User: What is the target, and where does the binder sit?

Model: It is a 4-fold beta flower domain-containing protein from a Dehalococcoidia bacterium, possibly just one domain of it. The binder, a nanobody, is modelled against a proline-rich loop and a neighbouring patch of strands and short loops. All structures and binding outcomes here are predictions, with no measurements behind them.

User: Here are the sequences, numbered sequentially rather than by an antibody scheme.

Target: MEAIYDSRGHVLGWRRRATIFDPAGNPRAFISQRALFTYDGKFLGRLEDGWYRDPEGHPVAFEAHASGGPMRPVLQPGAVPPLPDPDPAPLPVGPLPPPPRIRSSKWSPLDWDRFLRGAPVAYQ

Starting nanobody: QVQLVESGGGSVQAGGSLRLSCVASGDISRILILGWFRQAPGKEREGVAALFIKTGNTYYADSVKGRFTVSLDNAKNTVYLQMNSLKPEDTALYYCAAYASSYGGGGGDNPKVYWGQGTQVTVSA

Predicted starting complex, target first:
Amino acid sequence: MEAIYDSRGHVLGWRRRATIFDPAGNPRAFISQRALFTYDGKFLGRLEDGWYRDPEGHPVAFEAHASGGPMRPVLQPGAVPPLPDPDPAPLPVGPLPPPPRIRSSKWSPLDWDRFLRGAPVAYQ
Amino acid sequence: QVQLVESGGGSVQAGGSLRLSCVASGDISRILILGWFRQAPGKEREGVAALFIKTGNTYYADSVKGRFTVSLDNAKNTVYLQMNSLKPEDTALYYCAAYASSYGGGGGDNPKVYWGQGTQVTVSA
Repeated sequence: MEAIYDSRGHVLGWRRRATIFDPAGNPRAFISQRALFTYDGKFLGRLEDGWYRDPEGHPVAFEAHASGGPMRPVLQPGAVPPLPDPDPAPLPVGPLPPPPRIRSSKWSPLDWDRFLRGAPVAYQ
Repeated sequence: QVQLVESGGGSVQAGGSLRLSCVASGDISRILILGWFRQAPGKEREGVAALFIKTGNTYYADSVKGRFTVSLDNAKNTVYLQMNSLKPEDTALYYCAAYASSYGGGGGDNPKVYWGQGTQVTVSA
């Protein structure tokens, strides 16, 4: 079970094995071959070395063990979402991931909610 | 409320074929993924094949790729698993699963998983 943190160090949700849970403990995304997908099959981005990256390779969130990314914030001990039930939704057999993009140290403009919905990203 | 009923399991010699069926009923308009899982004795349940309703795309575990085919008959609300070139390693209890959207969620978030009772497949050497 891994907590997922935003760029300010606040907890966004949880990962258990290959399943991403929202703060209420509901499954929101699954991981197949380091790529994240919605349950209707939309590619969201990648989880590599503890970093959640958008489709362009920019970090959106991280796990406490993350390495090789931007400078991490101090973790904020505020309200922590409840842990998910111990019997999470099983992992479906999922799509092949697209080719990886060059990893960036510049944070994504997406917040976690828009990232999980697969919102488009516009960069300057 | 989705109900799933599997059929078509049985015993076959290695190299043989079987076709499993899974009939879905109830709130089937909310189904996002129809999938097949299997569990051999003493092993964890594993995904075998999946069909994503929105795209029609199908995906397979490496161990069955090229041998198994998942398909959907929308008119009968039935998903099939065609299993060819069966091996003793394919011996397992096979389950149909449906991932269904819930009210109040957006898109593919917050699914509920519904399971069939399972159907036994036994492949002898």

The template is the best design so far. What does V113F in CDR3 do?

Model: It ranks far lower. The binder's Val113 rests against the target's Ala89 and Pro90, and with phenylalanine no reliable complex emerges. The ring may be too bulky there.

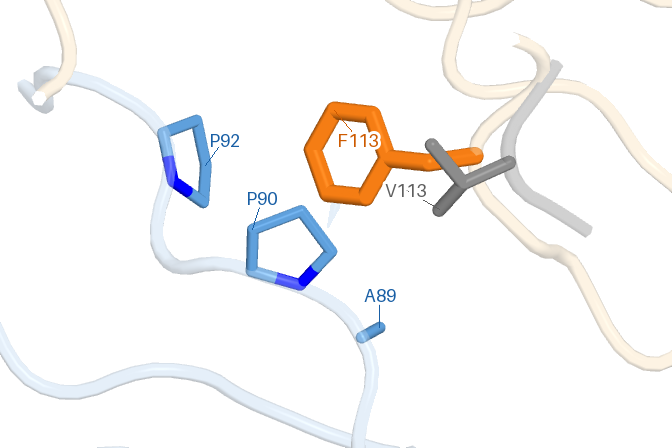
V113F near target Ala89, Pro90 and Pro92, with old side chains gray, new ones orange and target residues blue. In every panel, a dashed line is a polar contact in that particular model; only those that persist from model to model count as bonds in the text.

User: What about D109K with N110D, both in CDR3?

Model: Predicted affinity is lower, and the placement is uncertain. In the template, Asp109 lies against target Arg28, while Asn110 touches target Asn26 and shares a backbone hydrogen bond with Pro27. Lysine could repel the arginine, but either replacement may be responsible.

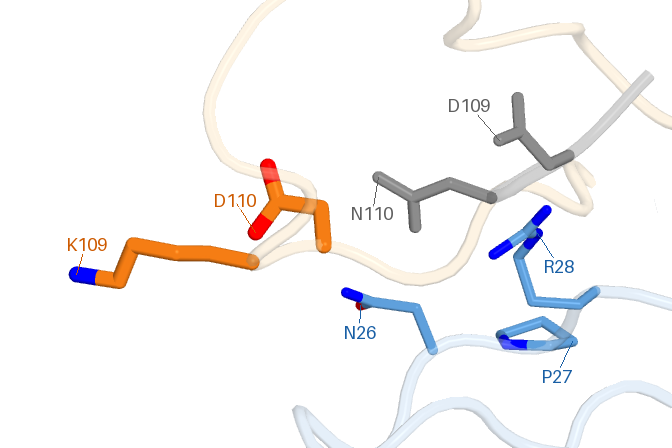
D109K and N110D beside target Asn26, Pro27 and Arg28.

User: And S102L with N110G, in the same loop?

Model: This variant ranks higher and becomes the template. Leu102 grazes target Asn26, whereas serine has no lasting contact. Gly110 gives up asparagine's packing on Asn26 but keeps the backbone bond to Pro27, and the binder's Phe52 gains contact with target Tyr39. Glycine may help the loop settle, though the credit belongs to the pair.

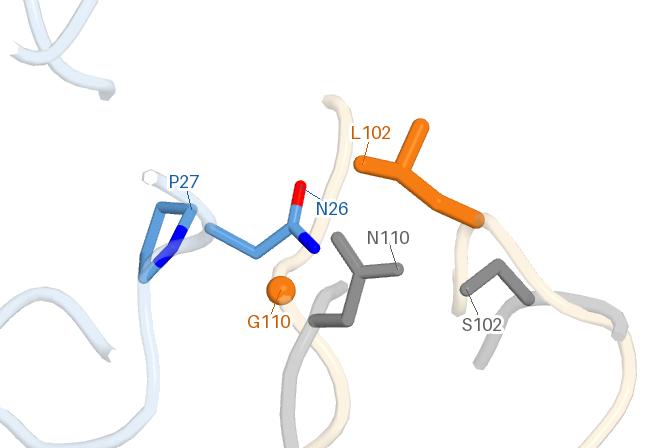
S102L and N110G near target Asn26 and Pro27.

User: How does L32I in CDR1 fare with P111K in CDR3?

Model: It is far inferior by the score, with no dependable pose. The template's Leu32 only brushes target Tyr39 and Asp40, but Pro111 nestles against Pro27 and Tyr39. A long, charged lysine plausibly fits poorly between those rings.

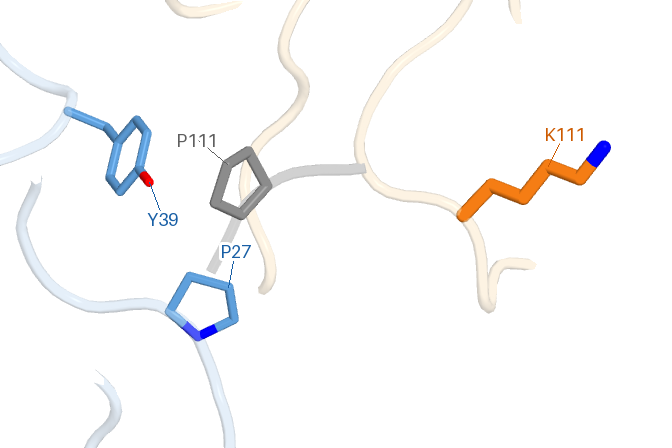
P111K beside target Pro27 and Tyr39.

User: What about K54W in CDR2 with Y99I in CDR3?

Model: Predicted affinity is much lower, and the binder finds no convincing position. The template's Lys54 touches target Asp40, while Tyr99 lies against Tyr39 and Pro92 and hydrogen-bonds to Pro90's backbone. Losing either the favorable charge or the aromatic ring could matter.

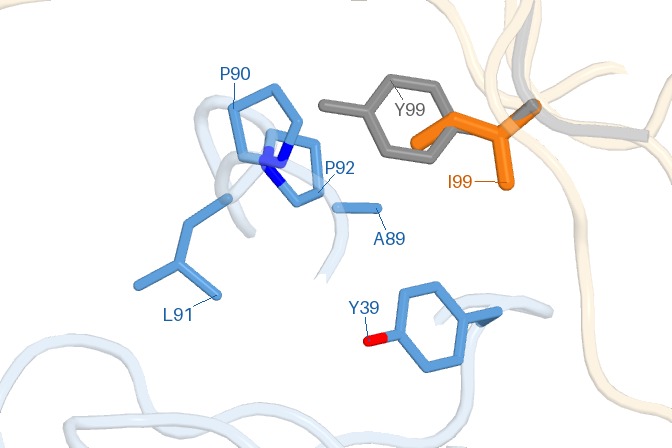
Y99I near target Tyr39 and the stretch from Ala89 to Pro92.

User: And Y59F in CDR2 with G110N?

Model: The pair ranks far lower, without a trustworthy pose. The binder's Tyr59 covers target Val93, Gly94 and Pro95, and Gly110 bonds to Pro27. Phenylalanine removes only a hydroxyl and asparagine restores the starting residue, so the contacts do not explain so large a drop.

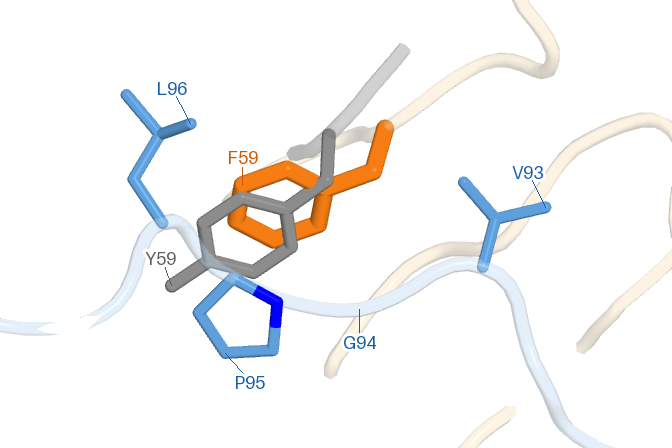
Y59F beside target Val93, Gly94, Pro95 and Leu96.

User: What happens with Y103T and G110D in CDR3?

Model: This variant is much inferior by the score, and its docking is unresolved. The binder's Tyr103 has no persistent target contact to lose. Aspartate might disturb the backbone shape that brings Gly110 to target Pro27, although its effect is not isolated.

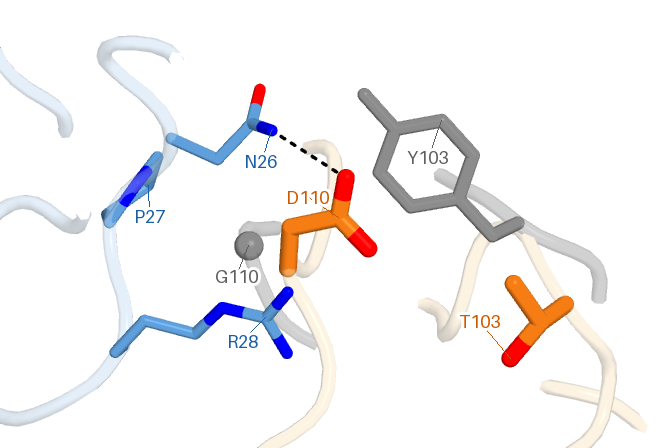
Y103T and G110D, with target Asn26, Pro27 and Arg28.

User: And Y59R with Y103L?

Model: Predicted affinity is far lower, with no reliable arrangement. Of the two binder tyrosines, only Tyr59 steadily touches the target, along Val93 to Pro95. Charged arginine may be a poor substitute on that nonpolar stretch.

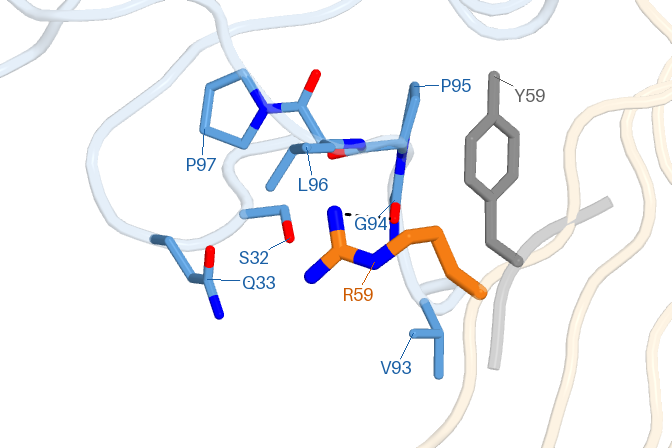
Y59R near target Ser32, Gln33 and Val93 through Pro97.

User: What do L32Y and I33L do in CDR1?

Model: Together they rank much lower and leave the pose undefined. The template's Leu32 skims target Tyr39 and Asp40, and Ile33 sits against Tyr39 and Pro92. Added bulk or altered branching could upset the fit around Tyr39.

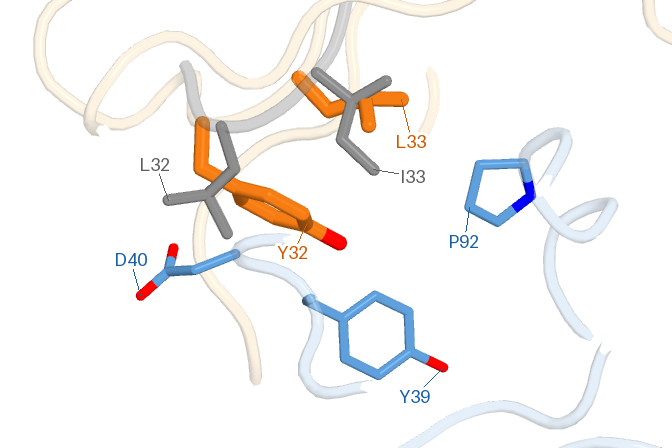
L32Y and I33L beside target Tyr39, Asp40 and Pro92.

User: How about Y103E with V113L?

Model: The variant is inferior by the score. Binder position 103 stays off the target. Leu113 reaches target Ala89 and Pro90, where this template's valine touches only Ala89, but Gly110 loses its bond to Pro27. Extra packing need not mean a better design.

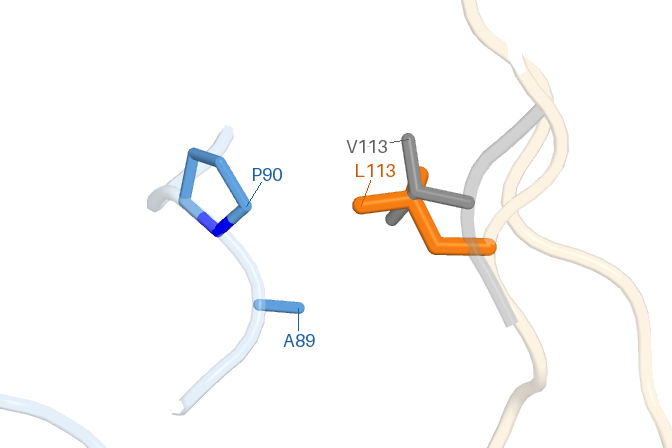
V113L beside target Ala89 and Pro90.

User: And Y103S with G107T in CDR3?

Model: The ranking is essentially unchanged, so the template stays. Neither tyrosine nor serine at 103 holds a target contact. Thr107 lacks glycine's backbone hydrogen bond to target Asp40, and the bond from Gly110 to Pro27 also disappears. Neither bond seems indispensable.

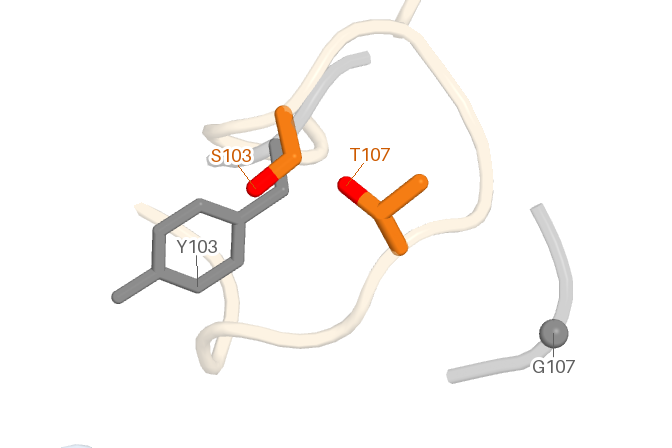
Y103S and G107T, with no target residue near enough to draw.

User: What about Y59K with G108F in CDR3?

Model: Predicted affinity is much lower, and no credible pose forms. Lysine removes the binder's ring from target Val93, Gly94 and Pro95. Phenylalanine adds bulk where Gly108 just brushes Pro27 and Arg28. Either could be disruptive.

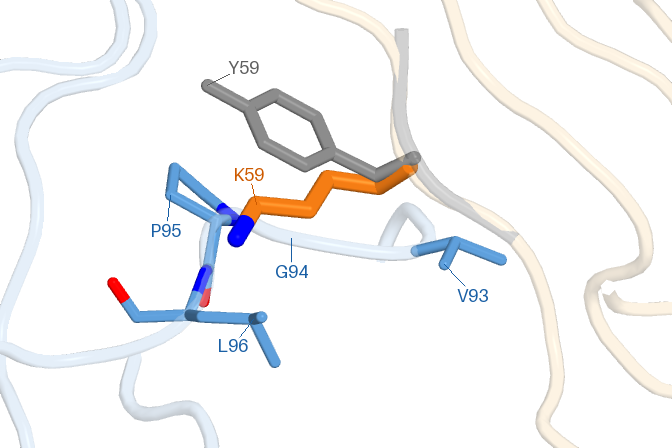
Y59K beside target Val93, Gly94, Pro95 and Leu96.

User: What does P111V do alone?

Model: It ranks higher and is carried forward. Like proline, Val111 packs against target Pro27 and Tyr39, but it adds a backbone hydrogen bond with Pro27, plausibly because valine has the amide hydrogen that proline lacks.

The binder also shifts. Its Phe37 meets target Ala89, and its Glu44 and Asp109 form salt bridges with Arg17 and Arg117, respectively. Its Ile33, Ala50 and Phe52 lose contact with Pro92, Val93 and Gly94, in that order.

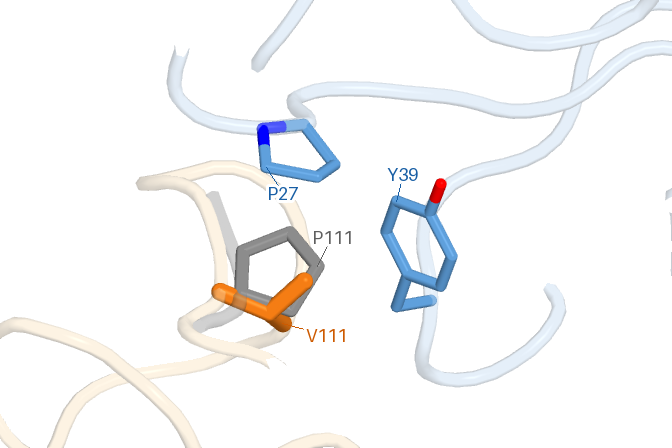
P111V beside target Pro27 and Tyr39.

User: And I33T with Y99F?

Model: Predicted affinity is about level, so neither is kept. The template's Ile33 and Tyr99 both lie against target Tyr39 and Leu91. Thr33 instead hydrogen-bonds to Tyr39's backbone, while Phe99 touches Tyr39, Pro90 and Pro92. As the pose shifts, the binder's Leu32 trades Tyr39 for Asp40 and its Phe52 leaves Phe30. Gains and losses may cancel.

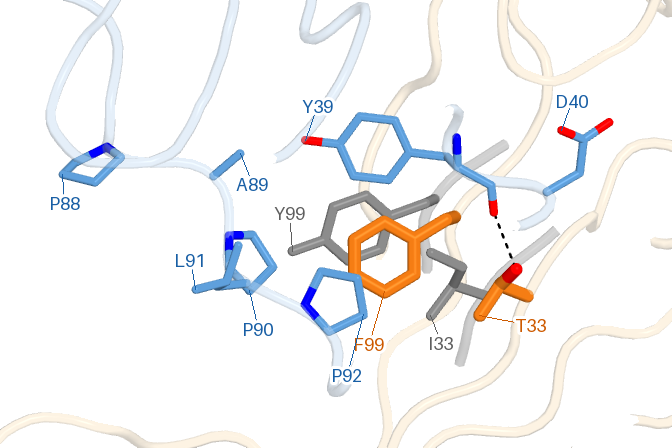
I33T and Y99F near target Tyr39, Asp40 and Pro88 through Pro92.

User: How does S29F in CDR1 fare with D109S?

Model: It is superior by the score and becomes the template. Binder position 29 has no stable target contact before or after. Ser109 gives up aspartate's salt bridge with target Arg117 and only grazes Arg28. These contacts leave the gain unexplained.

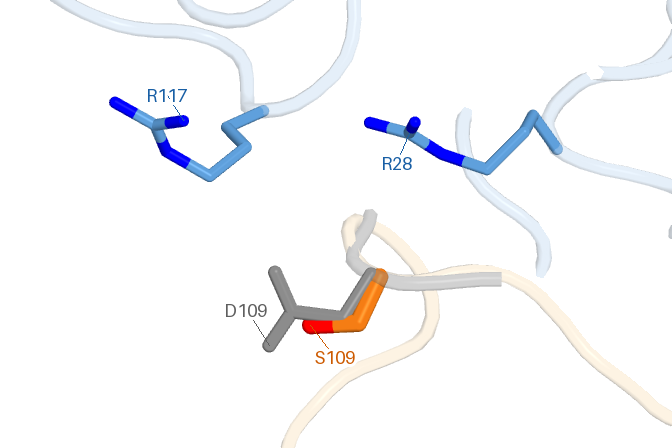
D109S with target Arg28 and Arg117.

User: Which design is best overall?

Model: The one carrying S29F, S102L, D109S, N110G and P111V. It ranks far higher than the start, and its predicted interface is moderately confident.

Final nanobody: QVQLVESGGGSVQAGGSLRLSCVASGDIFRILILGWFRQAPGKEREGVAALFIKTGNTYYADSVKGRFTVSLDNAKNTVYLQMNSLKPEDTALYYCAAYASLYGGGGGSGVKVYWGQGTQVTVSA

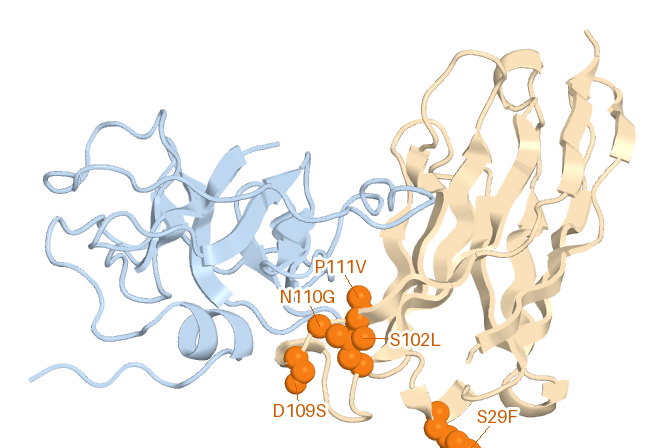
The final complex, target pale blue and binder pale orange, with side chains that differ from the start as orange spheres.

User: What does this target want from a binder?

Model: The predictions favor nonpolar packing around target Tyr39, supplied by the binder's Leu32, Ile33, Tyr99 and Val111. Valine at 111 is the only isolated improvement, combining a compact side chain with a backbone bond to Pro27. Phenylalanine at 99 with threonine at 33 is tolerated.

Binder aromatics cover much of the rest: Phe52 on target Phe30, Asp40 and Gly41, Tyr59 on Val93 through Pro95, and framework Phe37 and Trp115 on Ala89 and Pro86. Framework Glu44 pairs with target Arg17. In CDR3, Leu102 meets target Asn26, and the predictions favor small residues from 107 to 110, where Gly107 and Gly108 make backbone bonds to Asp40 and Arg28.

The clearest thing to avoid is phenylalanine at binder position 113. Replacing Tyr59, putting lysine at 109 or 111, and putting aspartate at 110 also look unfavorable, though each appears only alongside another replacement.